Researcher: An aspartate sits beside a patch of methionine, leucine and alanine on the helices of our target, a DUF1795 domain-containing protein. The binder is a nanobody, numbered sequentially rather than by an antibody scheme.

Target: MNKYLITLLISLASFSVWADNCEQRKLSFGELPFEQSDGLVVIIGPYQFNLPGAPIALVAFDGIMAAYPEKKYVSYQLIPNDSVAAALSQFTTKKLSSADLDRYLYGLYSVESLNEADQALVRAMRSDMQLDCRARLTSFTVGSGVQAIFQEATPTDPEHRILLFANDSTYLISVRGDKEMALNVLQTIALKQQ

Starting nanobody: QVQLQESGGGLVQAGGSLRLSCAVSGSVSFVLVMGWYRQAPGKQREFVASITTDGVTNYRDSVKGRFTISRDNAKNTVYLQMNSLKPEDTAVYYCNALIREEGELYEYTNYWGQGTQVTVSS

Predicted complex (target, then binder):
């Protein structure tokens, strides 16, 4: 074993103790042109989007998953956080709605307006959900007028995520594929037609 | 199965001390916050103290300076050091934790211990 690798492993163990202060990065902002595609239209809450191309399978399991070659996929779901917001109210002095909680977690709301205990809870949840310094989050405005939070995939978390916030609900579109595939899905998002 | 196991309750004279412990076991991915509540006969359950993963504490005003909450994240265990005990501290003390189980991505669940009796005689 190379002695440089042994030294590096010892340093990593010591360094991991000191990495507890991994703070969420400031939210970046971007714009994308709206470009509807020929793919299947999917409805998610008050929104719609297009699936890329021709999927090789569609799986209905607590949402829809469209599978593509090379283990790529697009899926969507409602984030179930009503019980979490209610449970947090037992440990805080401020009653947070589920919508407010998600906006704090993804950096749309500043935690500095919260008391110290509530800030600590939000930061602990961010750390558990890998929304701390490990996350790259961008707020995109799509030309259709929709604002979404884009969370980039990482080597240890290979899904790109698109977050949409409406009233008291958070909707999630997950894309396993390259970043261009995820941004192409994001560009098709609009309010659903009536 | 997530379980909370309390220990350390008992009978003590006023001015005395007790140390409560509560260990979390089972299929746990993350313990977001741990804390203690208490309930005296005929009264509503009331908040005593809480501690986050980062060690940020919160206390009921009537116990500040007398009680100290701490946690051992490696053991998923919370402690309540109760000093200068008064007869009005007599209650059943419940451990509480907000936990994300293994296999859950976004959901946290409240878990409660069975409670441990603390009795402070005058």
């Amino acid at each position: 074993m190379n002695k440089y690798l042994i030294t590096l492993l010892i340093s990593l163990a010591s360094f991991s103790v000191w990495a507890d202060n991994c703070e969420q990065r400031k939210l970046s902002f971007g714009e994308l042109p709206f470009e509807q595609s020929d793919g299947l239209v999917v409805i998610i809450g008050p929104y719609q989007f297009n699936l890329p191309g021709a999927p090789i399978a569609l799986v209905a399991f607590d949402g829809i998953m469209a599978a593509y070659p090379e283990k790529k996929y697009v899926s969507y779901q409602l984030i179930p956080n009503d019980s979490v917001a209610a449970a947090l109210s037992q440990f805080t002095t401020k009653k947070l709605s589920s919508a407010d909680l998600d906006r704090y977690l993804y950096g749309l709301y500043s935690v500095e307006s919260l008391n110290e205990a509530d800030q600590a809870l939000v930061r602990a949840m961010r750390s558990d959900m890998q929304l701390d310094c490990r996350a790259r989050l961008t707020s995109f405005t799509v030309g259709s007028g929709v604002q979404a939070i884009f969370q980039e995939a990482t080597p240890t978390d290979p899904e790109h995520r698109i977050l949409l916030f409406a009233n008291d609900s958070t909707y999630l579109i997950s894309v396993r594929g390259d970043k261009e595939m995820a941004l192409n899905v994001l560009q098709t998002i609009a309010l659903k037609q009536q | 199965q997530v379980q909370l196991q309390e220990s350390g309750g008992g009978l003590v004279q006023a001015g005395g001390s007790l140390r409560l412990s509560c260990a979390v076991s089972g299929s746990v991915s993350f313990v977001l916050v741990m804390g203690w509540y208490r309930q005296a006969p005929g009264k509503q359950r009331e908040f005593v103290a809480s501690i986050t993963t980062d060690g940020v504490t919160n206390y009921r005003d009537s116990v500040k300076g007398r009680f100290t909450i701490s946690r051992d994240n490696a053991k998923n265990t919370v402690y309540l050091q109760m000093n200068s005990l008064k007869p009005e501290d007599t209650a059943v003390y419940y451990c509480n934790a907000l936990i994300r189980e293994e296999g859950e991505l976004y959901e946290y669940t409240n878990y409660w211990g069975q409670g441990t009796q603390v009795t402070v005689s005058s």

Modeller: That is the target's Asp128, which the nanobody's CDR1 and CDR3 loops both reach. Every structure here, and every gain, loss or lack of change, is a computational estimate rather than a measurement.

Researcher: What does p.Leu98Asp in CDR3 do?

Modeller: It is predicted to weaken binding greatly. Leucine rests against the target's Ala87 and Leu88, whereas the variant has no reliable placement. Burying a charge beside those nonpolar residues is probably costly.

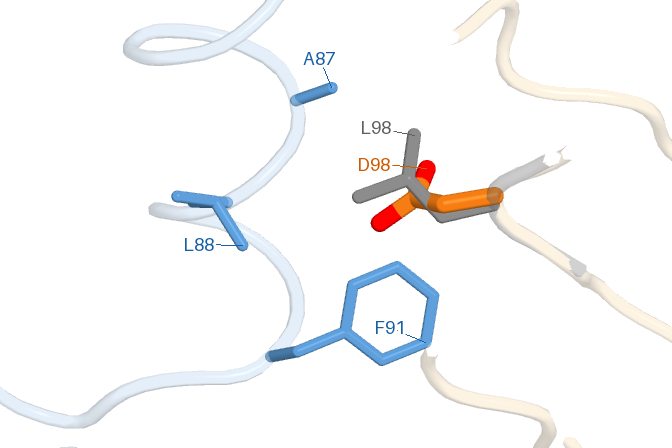
p.Leu98Asp overlaid on the earlier pose, with the old side chain gray, the new one orange, and target Ala87, Leu88 and Phe91 blue. Only one of the repeated predictions is pictured each time, with dashes for its possible hydrogen bonds; the discussion ignores those that don't recur across predictions.

Researcher: And p.Leu32Asp in CDR1?

Modeller: Predicted affinity falls sharply. This leucine covers the target's Leu121, Ala124 and Met125, and no convincing complex emerges with aspartate, which would presumably shed water without finding a polar partner.

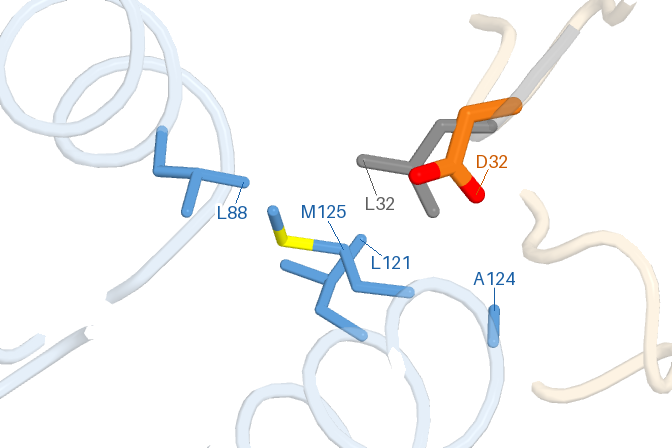
p.Leu32Asp overlaid on the earlier pose, near target Leu121, Ala124 and Met125.

Researcher: What about p.Arg100Ala in CDR3?

Modeller: It is predicted to be very harmful. Arginine forms a salt bridge with target Asp128, which alanine cannot do. The pose becomes uncertain, suggesting that this charge pair anchors the loop.

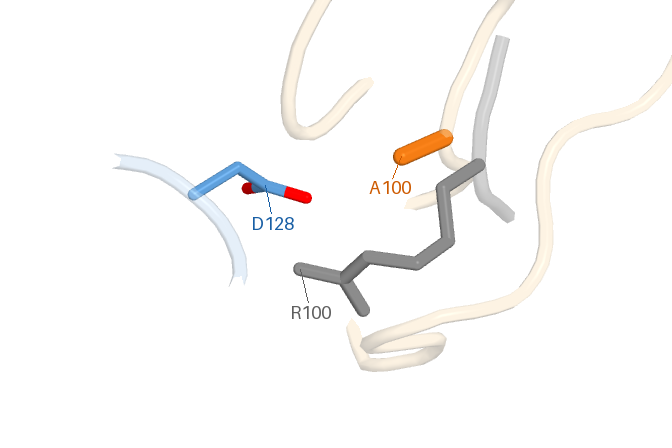
p.Arg100Ala with target Asp128.

Researcher: Suppose CDR3 takes p.Tyr106Phe and p.Tyr108Thr.

Modeller: That variant is predicted to bind far worse, with no dependable pose. Originally, Tyr106 touches target Met129, while Tyr108 contacts Val84 and Met125 and hydrogen-bonds to Asp128. Threonine may be too short for that, but this trial cannot separate the substitutions.

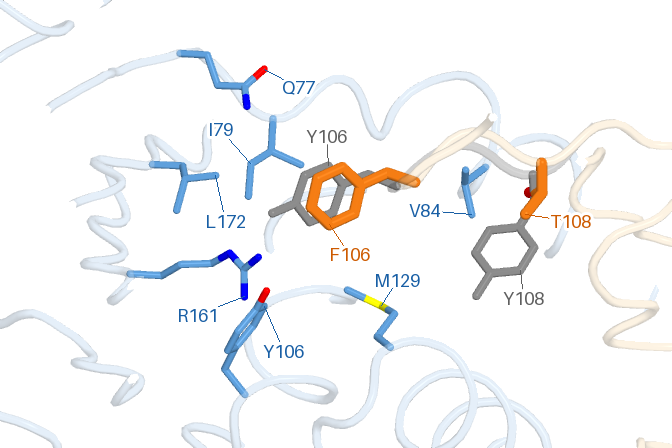
p.Tyr106Phe and p.Tyr108Thr near target Ile79, Val84 and Met129.

Researcher: How does p.Asn58Gln in CDR2 fare?

Modeller: It is predicted to strengthen binding. Asparagine has no lasting contact, whereas glutamine hydrogen-bonds to the target's Phe91 backbone and lies against Ala117. The extra methylene probably supplies the reach. This becomes the running best.

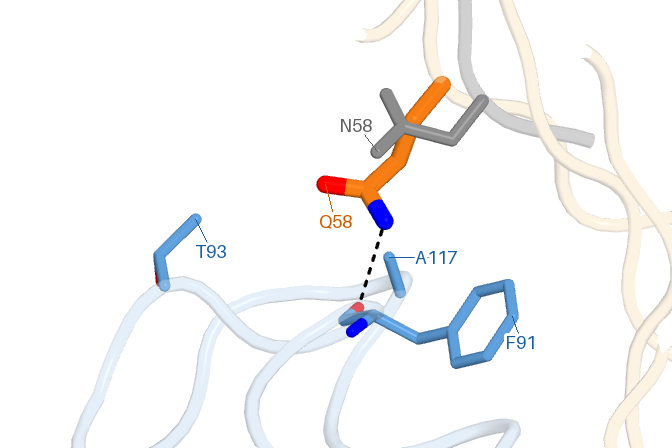
p.Asn58Gln with target Phe91, Thr93 and Ala117.

Researcher: On that background, what about p.Leu32Asp with p.Tyr108Leu?

Modeller: Predicted affinity drops steeply, and the placement is unresolved. Aspartate again replaces a hydrophobic contact, while Leu108 cannot keep tyrosine's hydrogen bond to target Asp128. Since p.Leu32Asp is damaging alone, this says little about Leu108.

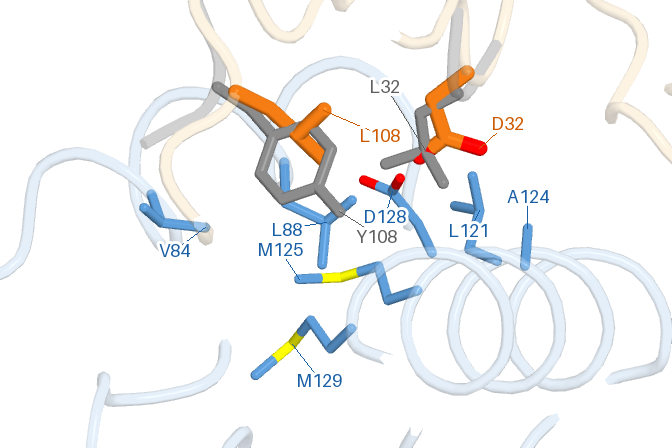
p.Leu32Asp and p.Tyr108Leu overlaid on the earlier pose, near target Leu121, Met125 and Asp128.

Researcher: And p.Val33Asn in CDR1 with p.Thr52Val in CDR2?

Modeller: Together they are predicted to be helpful. Position 33 trades contacts with target Phe91 and Leu121 for a hydrogen bond to Gln90. Position 52, now nonpolar, keeps target Ala120 but leaves Leu121. The nanobody shifts, so its Tyr37 and Gln58 lose hydrogen bonds to the target backbone, and its Asn96 leaves Phe91. These mixed changes do not clearly explain the gain, but both substitutions join the running best.

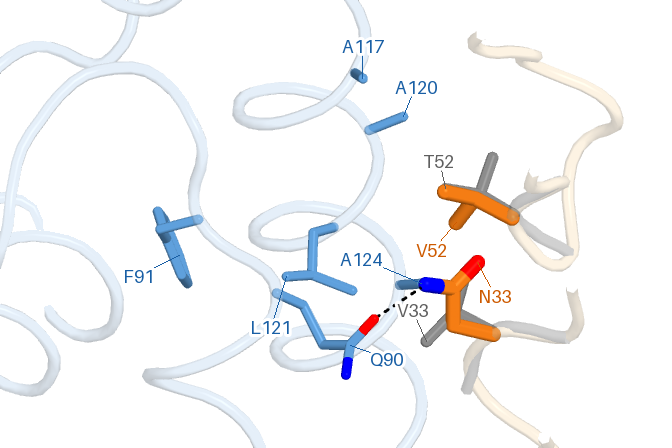
p.Val33Asn and p.Thr52Val near target Gln90, Phe91, Ala120 and Leu121.

Researcher: What follows from p.Leu32Phe, p.Tyr106Leu and p.Tyr108His?

Modeller: They are predicted to weaken binding markedly. Phe32 keeps leucine's partners and adds target Asp128, but Leu106 only grazes Met129, and His108 meets Met125 and Met129 without bonding to Asp128. Those losses may outweigh new contacts from the nanobody's Tyr37, Ser50 and Gln58.

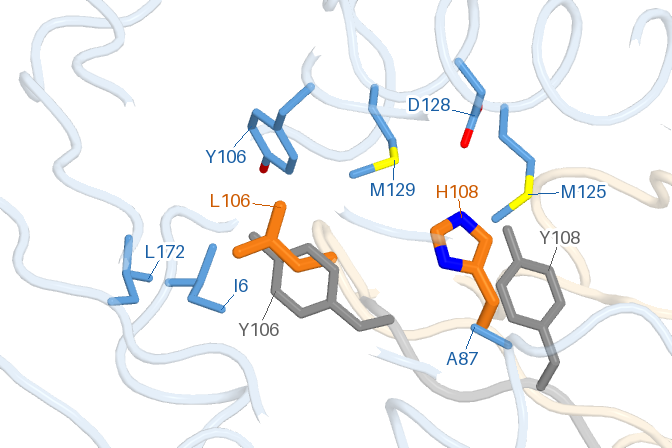
p.Tyr106Leu and p.Tyr108His near target Met125, Asp128 and Met129.

Researcher: Consider p.Phe30His in CDR1 with p.Leu98Tyr.

Modeller: The pair is predicted to bind much worse. His30 touches target Asp128 as phenylalanine does, while position 98 goes from target Ala86 and Ala87 to Ser83, Val84 and Ala87. Tyrosine may be too bulky, though the contacts give no clear cause.

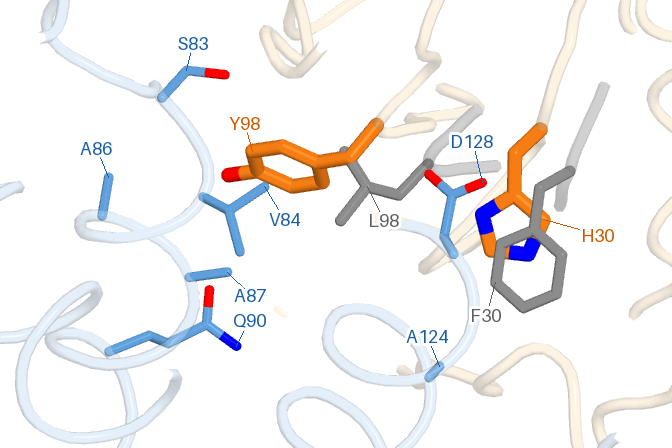
p.Phe30His and p.Leu98Tyr near target Ser83, Val84, Ala87 and Asp128.

Researcher: What about p.Asp54Tyr in CDR2 with p.Tyr108Trp?

Modeller: They are predicted to be very harmful, leaving no trustworthy pose. The first removes a salt bridge to target Arg123, and the second removes the hydroxyl that bonds to Asp128. Either could be responsible.

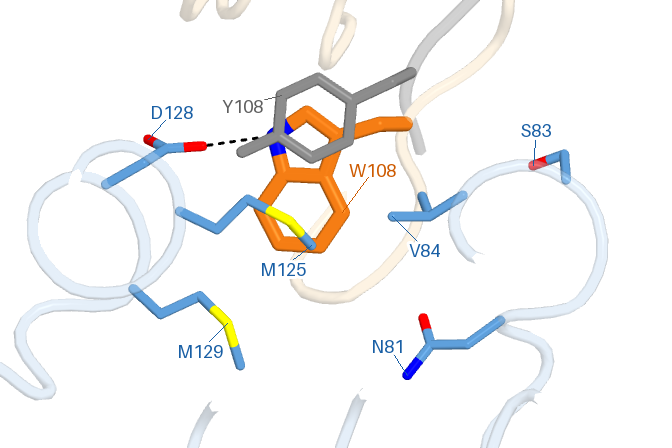
p.Tyr108Trp near target Val84, Met125 and Asp128.

Researcher: And p.Leu105Lys, p.Tyr106Phe and p.Glu107Leu, all in CDR3?

Modeller: Predicted affinity rises. Position 105, previously without a steady partner, gains a salt bridge to target Glu159, although positive Arg161 is close. The ring at 106 moves from target Met129 to Ile79, Arg161 and Leu172, and its backbone hydrogen-bonds to Asn81. Leu107 only brushes the target but removes a negative charge near its Asp82. Nanobody Phe47 and Tyr108 also gain contacts. Better charge matching and packing may both contribute, and all three substitutions carry forward.

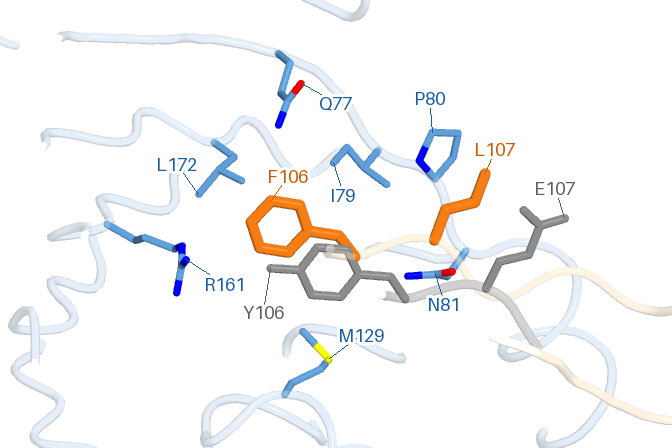
p.Tyr106Phe and p.Glu107Leu near target Ile79, Asn81, Arg161 and Leu172.

Researcher: How do p.Val52Ile, p.Phe106Leu and p.Tyr108Met compare with that?

Modeller: They are predicted to weaken binding severely, and no clear pose remains. Isoleucine adds bulk where valine meets target Ala120 and Leu121, and CDR3 loses two well-packed rings. Aliphatic chains may be poor replacements, but the effects are entangled.

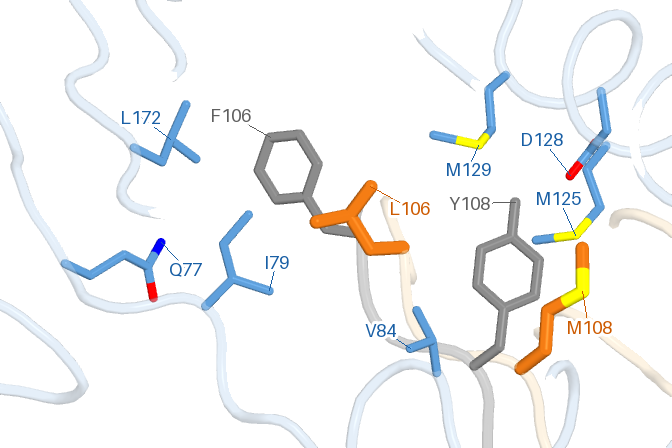
p.Phe106Leu and p.Tyr108Met near target Ile79, Met125, Asp128 and Leu172.

Researcher: What of p.Leu32Val and p.Leu98Pro, with p.Thr57Asp in CDR2?

Modeller: Predicted affinity falls a long way. Leu32 spans target Val84, Leu121, Ala124 and Met125, whereas valine reaches only Met125. Pro98 exchanges target Ser83 and Val84 for Ala86, and Asp57 loses a faint touch on Ala117. The nanobody's framework also loses contacts with target Gln90 and Phe91. The shorter side chains plausibly leave the interface underfilled.

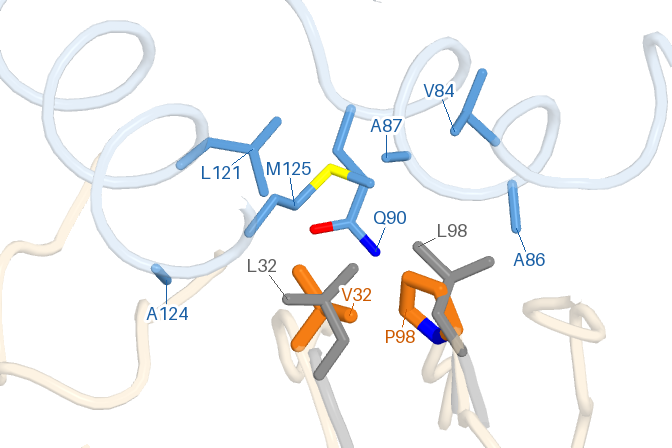
p.Leu32Val and p.Leu98Pro near target Val84, Ala86, Leu121 and Met125.

Researcher: And p.Leu32Tyr with p.Tyr108His?

Modeller: This variant is predicted to bind worse. Tyr32 gains a hydrogen bond to target Asp128 but leaves Val84 and Leu121. His108 keeps the target's methionines while losing Asn81, Val84 and Asp128. Nanobody Lys105 switches from target Glu159 to Asp157, and Phe106 loses its backbone bond. Reaching Asp128 from CDR1 apparently does not compensate.

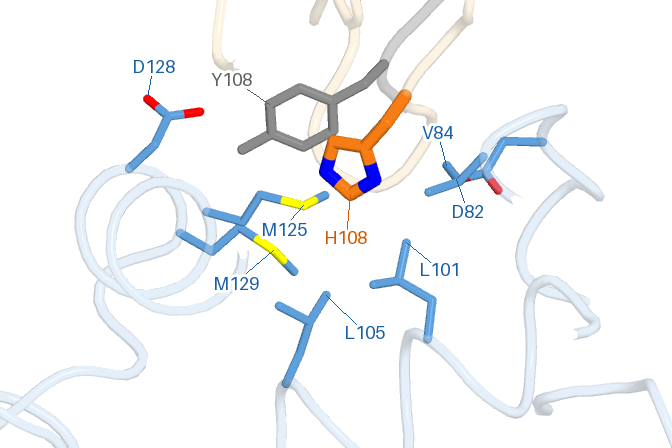
p.Tyr108His near target Val84, Met125, Asp128 and Met129.

Researcher: What happens with p.Thr53Ile in CDR2 and p.Phe106Tyr?

Modeller: They are predicted to be harmful. Either side chain at 53 just skims target Ala124, and Tyr106 keeps phenylalanine's contacts while adding a hydrogen bond to target Arg161. The contacts do not explain the decline.

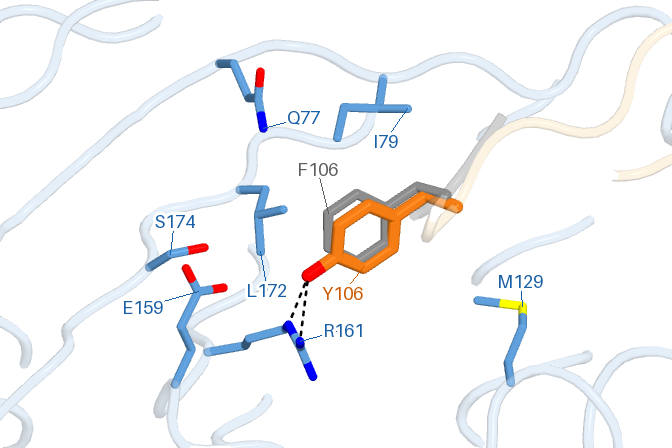
p.Phe106Tyr near target Ile79, Arg161 and Leu172.

Researcher: How about p.Phe106Lys with p.Tyr108Glu?

Modeller: They are predicted to bind far worse, without a settled pose. Replacing the rings would put lysine near target Arg161 and glutamate near Asp128, so repulsion probably compounds the lost packing.

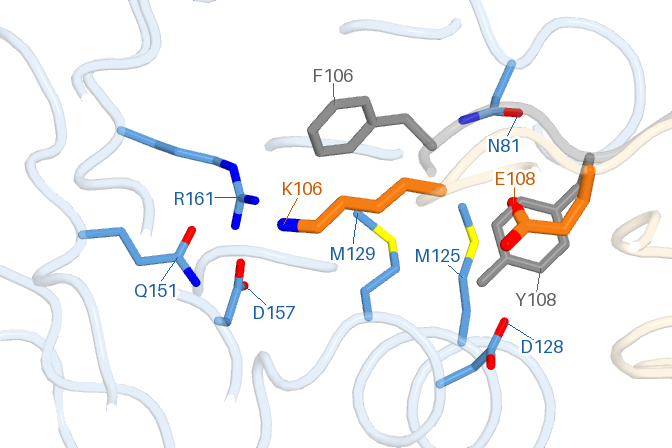
p.Phe106Lys and p.Tyr108Glu overlaid on the earlier pose, near target Asp128, Met129 and Arg161.

Researcher: And p.Tyr108Ser alone?

Modeller: Predicted affinity falls sharply. Serine gives up tyrosine's contacts with target Asn81, Val84, Met125, Asp128 and Met129, and merely grazes Ser83 and Ala86. The nanobody moves, drawing its Leu32 and Asn33 off target Leu121. A hydroxyl seems insufficient without the ring that positions it.

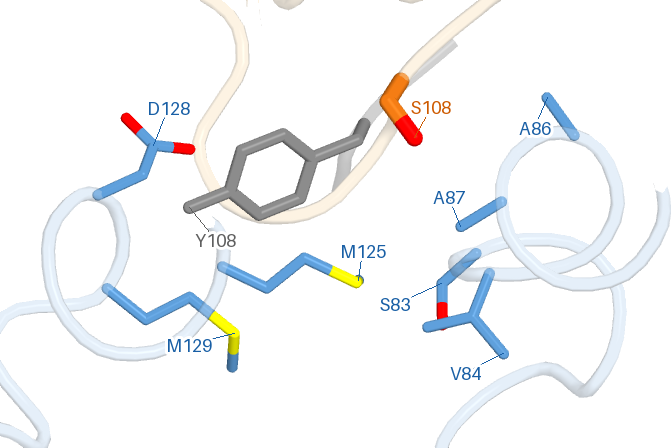
p.Tyr108Ser near target Ser83, Ala86, Met125 and Asp128.

Researcher: Which design is best overall?

Modeller: The one carrying p.Val33Asn, p.Thr52Val, p.Asn58Gln, p.Leu105Lys, p.Tyr106Phe and p.Glu107Leu. It is predicted to bind far better than the start, with a confidently modelled interface.

Final nanobody: QVQLQESGGGLVQAGGSLRLSCAVSGSVSFVLNMGWYRQAPGKQREFVASIVTDGVTQYRDSVKGRFTISRDNAKNTVYLQMNSLKPEDTAVYYCNALIREEGEKFLYTNYWGQGTQVTVSS

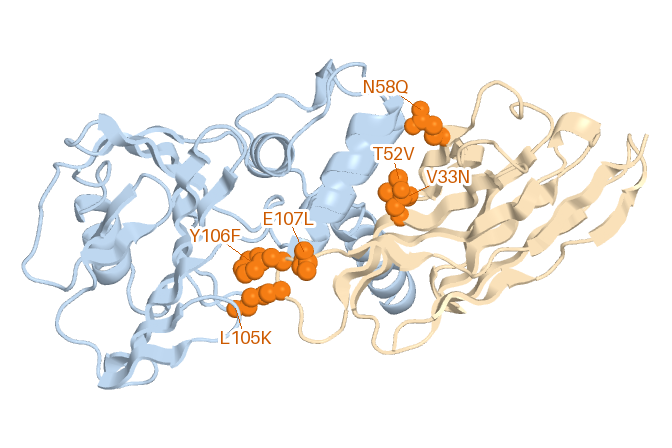
The final complex, with the target pale blue, the nanobody pale orange, and side chains that differ from the start as orange spheres.

Researcher: What does this target want from a binder?

Modeller: The predictions favor engaging its Asp128 with both an arginine at binder position 100 and a tyrosine at 108, whose ring also covers target Val84, Met125 and Met129. They favor leucines at 32 and 98 against the helices, and glutamine at 58 reaching target Phe91 and Ala117. Single substitutions support each of these choices.

Grouped substitutions add less certain preferences: asparagine at 33 and valine at 52, both finally against target Leu121; lysine at 105 by Glu159; phenylalanine at 106 against Ile79 and Leu172; and an uncharged residue at 107 near Asp82. The predictions argue against acids at the hydrophobic positions 32 and 98, against removing Arg100, and against replacing Tyr108, since every variant lacking it fares worse.